Engineer: How does a nanobody grip a site that mixes small and aromatic helical side chains with acids, histidines and polar loops? The target is a dienelactone hydrolase domain-containing protein from Gammaproteobacteria.

Target sequence: MHYLLVADIFGRTKALENIAAELTTITTTSVTTVDIIDPYQAQMLDFNNEADAYAYFTTEVGLAAYTEQLLQRLLMQTTPVTLIGFSVGAAAVWQLSSHKQLTKVVAATCFYGSQIRYHLDIQPAFPLQLIFPAQEPHFSVSELIRQLAGRANVSIQQVKYLHGFMNRHSDNYDAASCRSFIKELSNE

Starting nanobody: QVQLVESGGGLVQAGDSLTLSCAASGRIFSGFDMGWFRQHPGKEREFVASIDMIGSSTYYADSVKGRFTISRDDVKNMVYLQMNSLKPEDTAVYYCAAIIPFGPRSSVSSVAYWGQGTQVTVSS

This is the structural model for those sequences.
């Protein structure tokens, strides 16, 4: 089993590396390996807050360039891979999910991909779970869920947590929910 | 490269109208909600208005609702604040702001970039 974590606007962090380590398992009957892709070429930029991280991401990278980086990485994939995307990384995974040439991607989980609302024409070619927060301050999550519902390959879960609940660097981090989802992802 | 430049401030009489403009770089314009804050003498910056990055939803402080209108021009990368029925209490430095699209829109903590400010003075 191979996972690729697709980082949010904070990029590669110790917190994300810890999630990757918790998903990594080596047993007598199974091996799970985890890689990380991030928008900053593996540089740990140590942003102090979400506004600074978003500003840097938007001005120095942008979602289109990040999505292209992810595409190039996935076109080089030689073995089956499961994607786990967060925030802008979730939106990048969503945008590529209809790409027929990505034959090695077997499934994805997308956490709080708010920019998915701008790409409602996507029909995923593989099983994909969308996990949305309780609310977003700039749009109706319930309406977005309604617009996404009923699509082949798409399952949707709305949780009681807020945008960024899986990332220790986010103001909305929830340690118990993060541990719970890591356990769920490990059993898949 | 990341710049917000305000213009259009000045001295006007109570009851007059005024239009503020903000020129933003293209990457800022397409990646942020845009808004206006103002700072009265000796006070903290307060929210005035915002428009989402798609341009379909606008939000206003109660003190300006019905008098002020925010708009954006995606071709010119401009944000405008039309201020009608100006009052002396509208006297402030007005700041253009680039606001992260998933933080509290009325909070200064959600502002990633500020303009330099433009003075509006409304005499009675």
């Amino acid at each position: 089993m191979h996972y690729l974590l697709v980082a949010d606007i904070f990029g590669r962090t110790k917190a994300l590396e810890n999630i990757a380590a918790e998903l990594t398992t080596i047993t007598t009957t199974s091996v799970t390996t985890v890689d990380i892709i991030d928008p900053y070429q593996a540089q740990m930029l140590d942003f102090n807050n979400e506004a600074d991280a978003y500003a840097y991401f938007t001005t120095e990278v942008g979602l289109a360039a990040y999505t292209e980086q992810l595409l190039q990485r996935l076109l080089m994939q030689t073995t089956p891979v499961t994607l786990i995307g967060f925030s802008v990384g979730a939106a990048a995974v969503w945008q590529l999910s209809s790409h027929k040439q990505l034959t090695k991607v077997v499934a994805a989980t997308c956490f709080y991909g708010s920019q998915i609302r701008y790409h409602l024409d996507i029909q995923p070619a593989f099983p994909l779970q969308l996990i949305f927060p309780a609310q977003e301050p700039h749009f109706s999550v319930s309406e977005l869920i309604r617009q996404l519902a009923g699509r082949a390959n798409v399952s949707i879960q709305q949780v009681k947590y807020l945008h960024g609940f899986m990332n220790r660097h986010s103001d909305n981090y929830d340690a118990a929910s993060c541990r719970s989802f890591i356990k769920e992802l490990s059993n898949e | 490269q990341v710049q917000l430049v305000e213009s259009g401030g000045g001295l006007v009489q109570a009851g007059d109208s005024l239009t503020l403009s903000c020129a933003a770089s293209g990457r800022i314009f397409s990646g942020f909600d845009m808004g206006w804050f103002r700072q009265h003498p000796g006070k903290e910056r307060e929210f005035v208005a915002s428009i989402d990055m798609i341009g379909s939803s606008t939000y206003y402080a109660d003190s300006v609702k019905g008098r002020f209108t925010i708009s954006r021009d995606d071709v010119k990368n401009m944000v405008y604040l039309q201020m009608n029925s100006l009052k002396p209490e509208d006297t402030a430095v007005y700041y253009c702001a680039a606001i992260i699209p998933f933080g509290p829109r009325s909070s200064v903590s959600s502002v990633a970039y500020w303009g330099q400010g433009t003075q509006v003075t409304v005499s009675s």

Analyst: It has to cover nonpolar surface without stranding polar groups. Every structure and binding effect here is computed, not measured. Numbering runs sequentially along each chain, not by an antibody scheme.

Engineer: Each mutant is compared with its parent, the best design so far. What about F102S? In the binder's CDR3, Phe102 rests against target Ile9 and Tyr54.

Analyst: Predicted binding is weaker, and no reliable pose emerges. Serine probably cannot replace the nonpolar surface of the ring.

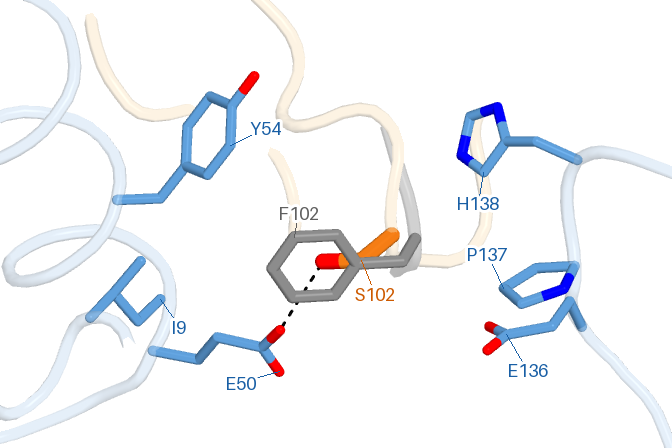
F102S near target Ile9, Tyr54 and His138, with the old side chain gray, the new one orange and target residues blue. These views use one predicted model apiece and draw its polar contacts as dashes; the text goes by what most predictions agree on, which may be fewer bonds.

Engineer: And P101F? This CDR3 proline touches target Tyr54, and its backbone hydrogen-bonds to target His138.

Analyst: The mutant ranks worse, with its placement uncertain. Phenylalanine adds bulk and removes proline's backbone restraint, and either could unsettle the loop.

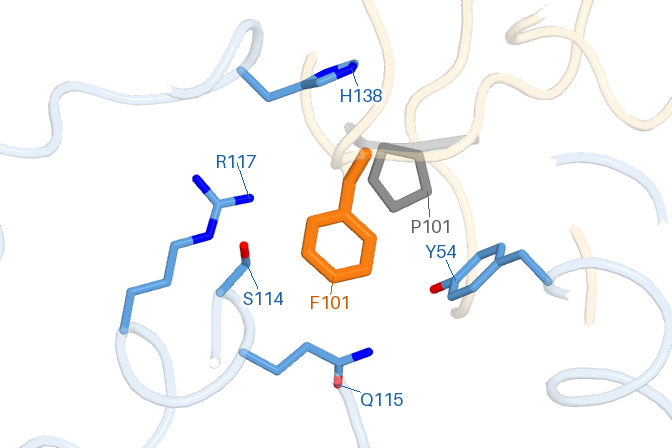
P101F with target Tyr54, Arg117 and His138.

Engineer: S109L changes a CDR3 serine that only grazes target Ala51.

Analyst: It is predicted to be harmful. There is no dependable pose, and so faint an original contact doesn't explain the loss.

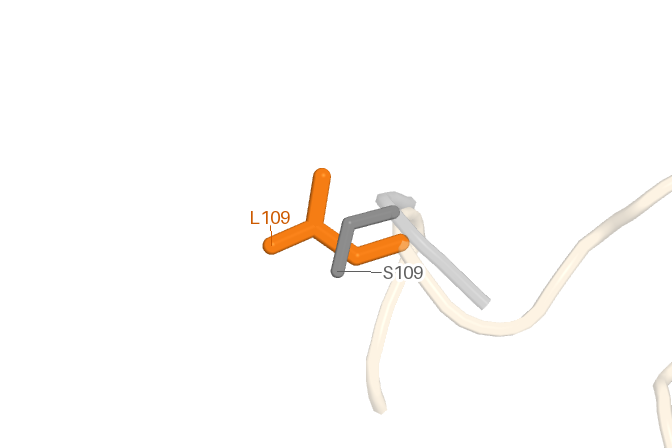
S109L, with no target residue close enough to draw.

Engineer: In CDR2, Ile54 lies against target Tyr118. What does I54L do?

Analyst: It is predicted to diminish binding, and the complex is poorly defined. Leucine is just as greasy but branches differently, so shape may matter here.

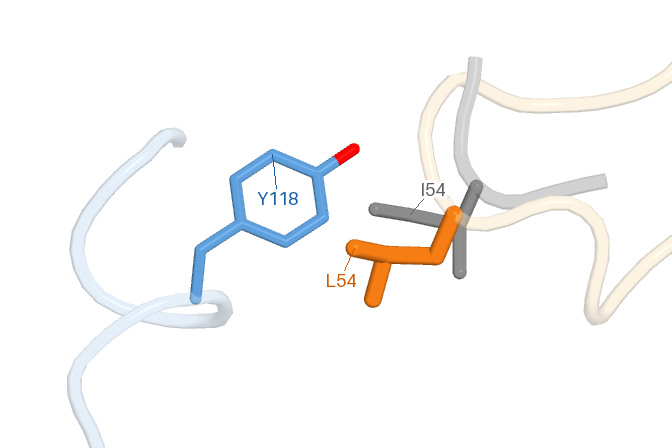
I54L beside target Tyr118.

Engineer: G31S adds a side chain in CDR1, where the glycine backbone hydrogen-bonds to target Tyr54.

Analyst: It ranks about level with the parent, which stays. Ser31 keeps that bond and reaches target Thr58, but binder Gly103 loses its backbone bond to target His138. The gain and loss may cancel.

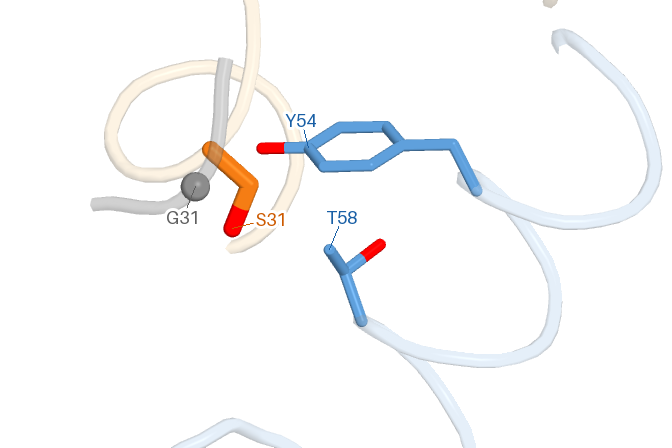
G31S with target Tyr54 and Thr58.

Engineer: What about I100L/P104D in CDR3? Ile100 contacts target Ala51 and Tyr54, while Pro104 has no lasting partner.

Analyst: The pair is predicted to be harmless but no improvement, so it is not kept. Leu100 touches the same residues and Asp104 finds no steady contact, which fits an essentially unchanged interface.

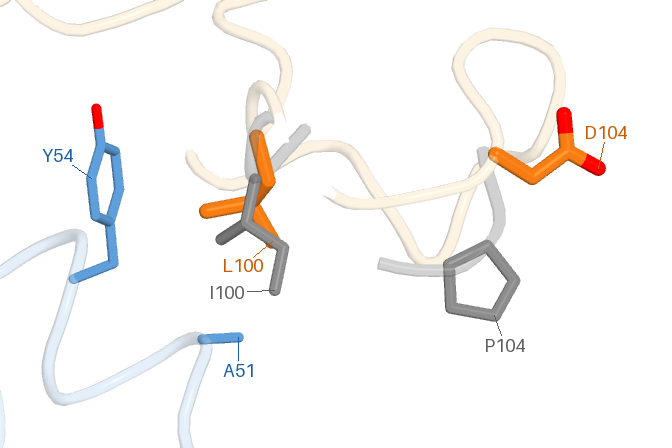
I100L/P104D with target Ala51 and Tyr54.

Engineer: R105G removes a CDR3 arginine that hydrogen-bonds to the backbone of target Pro137 and leans on target His138.

Analyst: Predicted binding is about the same, and the parent stands. The Gly105 backbone bonds to His138, binder Tyr59 touches that histidine and bonds to its backbone, and binder Phe102 reaches target His163. These contacts may compensate for the arginine.

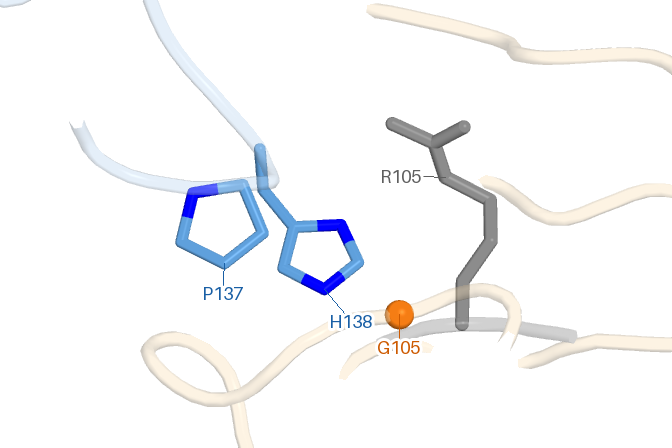
R105G with target Pro137 and His138.

Engineer: And I100L/A112G? Ile100 meets target Ala51 and Tyr54, and Ala112, also in CDR3, brushes target Ala51 and Ala55.

Analyst: This mutant ranks better and becomes the parent. Leu100 keeps only Ala51, Gly112 has no steady contact, and binder Pro104 now meets target Pro137. Glycine may let the loop settle differently, but neither change appears alone, so the credit belongs to the pair.

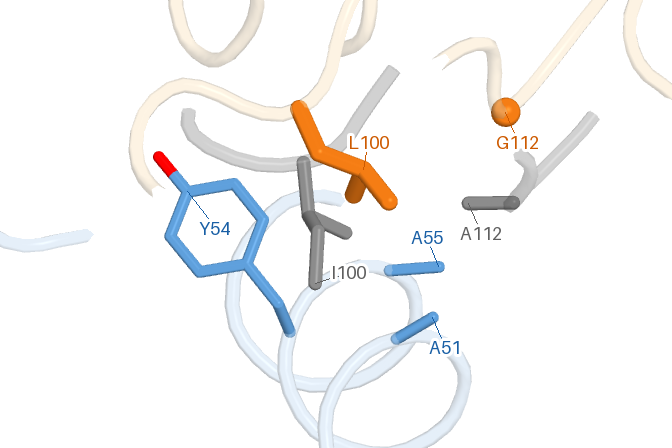
I100L/A112G with target Ala51, Tyr54 and Ala55.

Engineer: How does I54T fare, at the CDR2 isoleucine touching target Tyr118?

Analyst: It is expected to be a weaker binder, with no trustworthy pose. Threonine keeps the branching but is smaller and polar. Taken with leucine, it suggests that this pose favors both isoleucine's shape and its nonpolar surface.

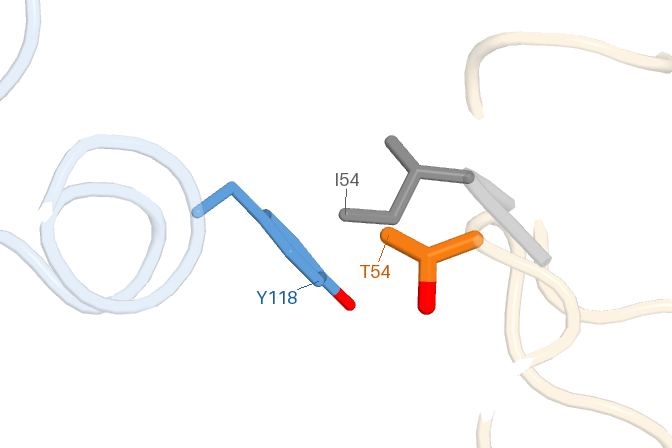
I54T beside target Tyr118.

Engineer: F102W enlarges the CDR3 ring, which in this parent contacts target Glu50 and Tyr54.

Analyst: Predicted binding is far weaker, and the binder cannot be placed with confidence. With serine also disfavored, the space probably suits a ring about the size of phenylalanine's.

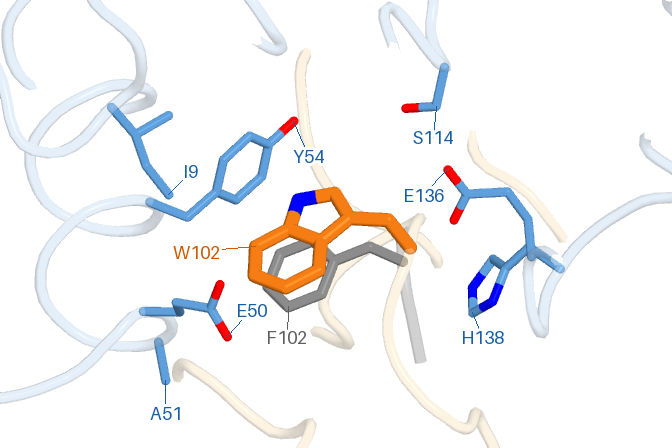
F102W among target Ile9, Glu50, Tyr54 and His138.

Engineer: Consider P101A/G103A in CDR3. Pro101 touches target Tyr54, and the Gly103 backbone bonds to target His138.

Analyst: That ranks far worse and yields no convincing complex. Proline restricts the backbone, while glycine allows angles that alanine resists. The loop may need either property or both, and this mutant cannot separate them.

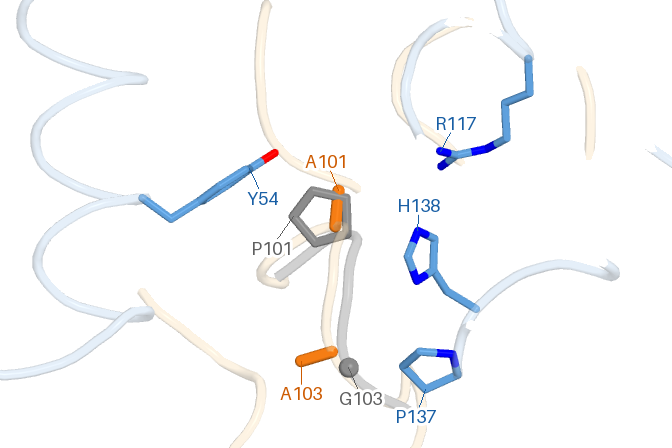
P101A/G103A with target Tyr54, Pro137 and His138.

Engineer: What does G31M do to the CDR1 glycine whose backbone bonds to target Tyr54?

Analyst: It is predicted to boost binding and joins the parent. Met31 keeps the bond and spreads over target Tyr54, Ala55, Thr58 and Thr59. A long, flexible, nonpolar chain plausibly covers this helix face as serine could not.

The pose also shifts. Binder Phe32 gains target Ala51, Leu100 gains target Glu50, and Phe102 gains target His163. Binder Arg27 loses its bond to the target Thr59 backbone, and binder Met53 and Ile54 leave target Tyr118.

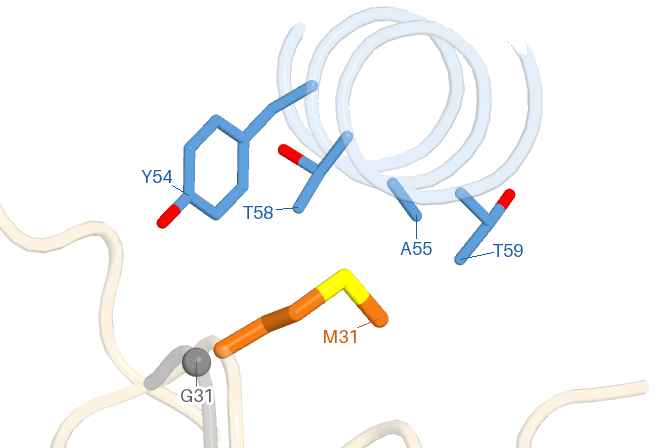
G31M with target Tyr54, Ala55, Thr58 and Thr59, the old binder laid onto the new pose.

Engineer: What about P101F in this pose, where the proline still touches target Tyr54?

Analyst: It is expected to be a much weaker binder, with no settled pose. The likely problems are again bulk or lost backbone restraint.

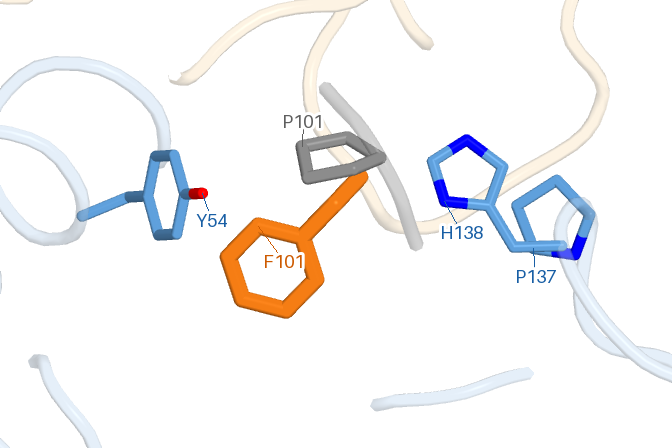
P101F laid onto the parent's pose, with target Tyr54, Pro137 and His138.

Engineer: And R105G in this parent? Arg105 lies against target Pro137 and bonds to its backbone.

Analyst: Here it ranks far worse. Gly105 scarcely reaches Pro137. Binder Tyr59 again engages target His138 and binder Ile28 gains target Ala55, but binder Met31 loses Ala55 and Phe102 loses target Glu50. This time the glycine makes no bond to His138, so compensation seems to depend on the surrounding pose.

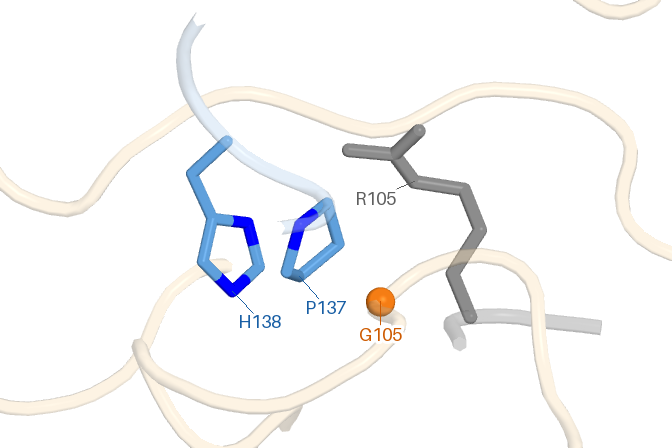
R105G beside target Pro137 and His138.

Engineer: What about P104D alone? This CDR3 proline now contacts target Leu162.

Analyst: Predicted binding is far stronger, and the mutant becomes the parent. Asp104 touches target Gln135 and Leu162, the binder's Gly103 backbone bonds to target Glu136, and binder Ser109 bonds to target Asn172. No salt bridge appears, so releasing the proline may matter more than adding charge. In the earlier, neutral pairing with I100L, this position had no steady contact to improve.

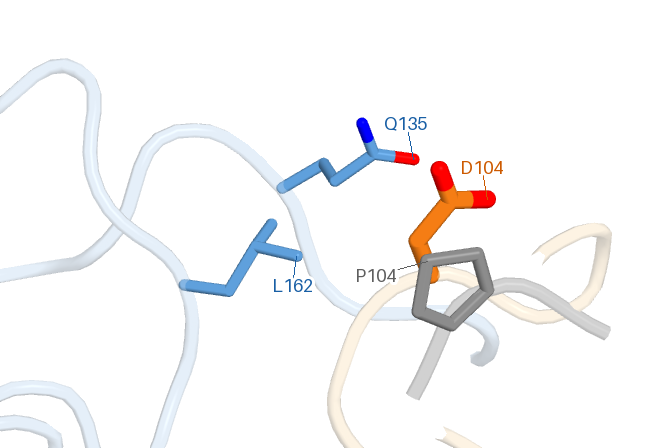
P104D with target Gln135 and Leu162.

Engineer: P101V puts a compact, branched side chain in place of the CDR3 proline against target Tyr54.

Analyst: It is predicted to be very harmful, and the pose is unresolved. Valine is close to proline in size, so bulk alone is an unlikely explanation. Loss of the backbone ring fits every replacement tried here.

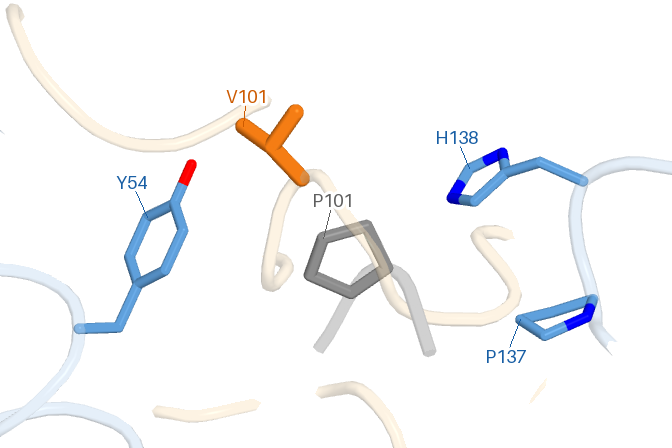
P101V with target Tyr54, Pro137 and His138.

Engineer: Which design comes out best?

Analyst: The one carrying G31M/I100L/P104D/A112G. It ranks far better than the start, with a confidently predicted interface.

Final nanobody: QVQLVESGGGLVQAGDSLTLSCAASGRIFSMFDMGWFRQHPGKEREFVASIDMIGSSTYYADSVKGRFTISRDDVKNMVYLQMNSLKPEDTAVYYCAAILPFGDRSSVSSVGYWGQGTQVTVSS

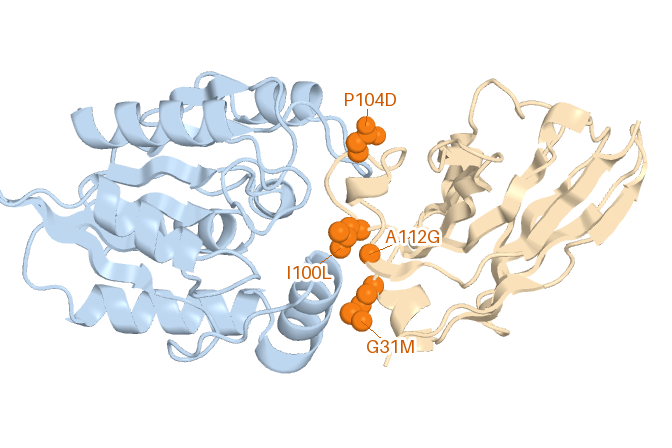
The final complex, with the target pale blue, the binder pale orange and side chains that differ from the start as orange spheres.

Engineer: So what does this target want from a binder?

Analyst: The predictions favor nonpolar cover around target Tyr54, supplied by binder Met31, Phe32, Leu100, Pro101 and Phe102. They prefer a long, flexible side chain at binder position 31, proline at 101 and a phenylalanine-sized ring at 102. Leu100 and Gly112 are supported as a pair.

Around that core, the modelled binder makes hydrogen bonds: Asp33 to target His138, Gly103 to target Glu136, Arg105 to the target Pro137 backbone, and Ser109 to target Asn172. Along the helix, binder Arg27 bonds to target Thr59 and binder Tyr113 to target Asp52. Once binder position 104 reaches the target, aspartate is favored over proline.

In the binder, the predictions argue against replacing Pro101, shrinking or enlarging Phe102, putting leucine at 109, or removing Arg105 in the later pose. They also favor keeping Ile54 while it meets target Tyr118. A change that is neutral in one parent can matter greatly in another, so each needs judging in the current pose.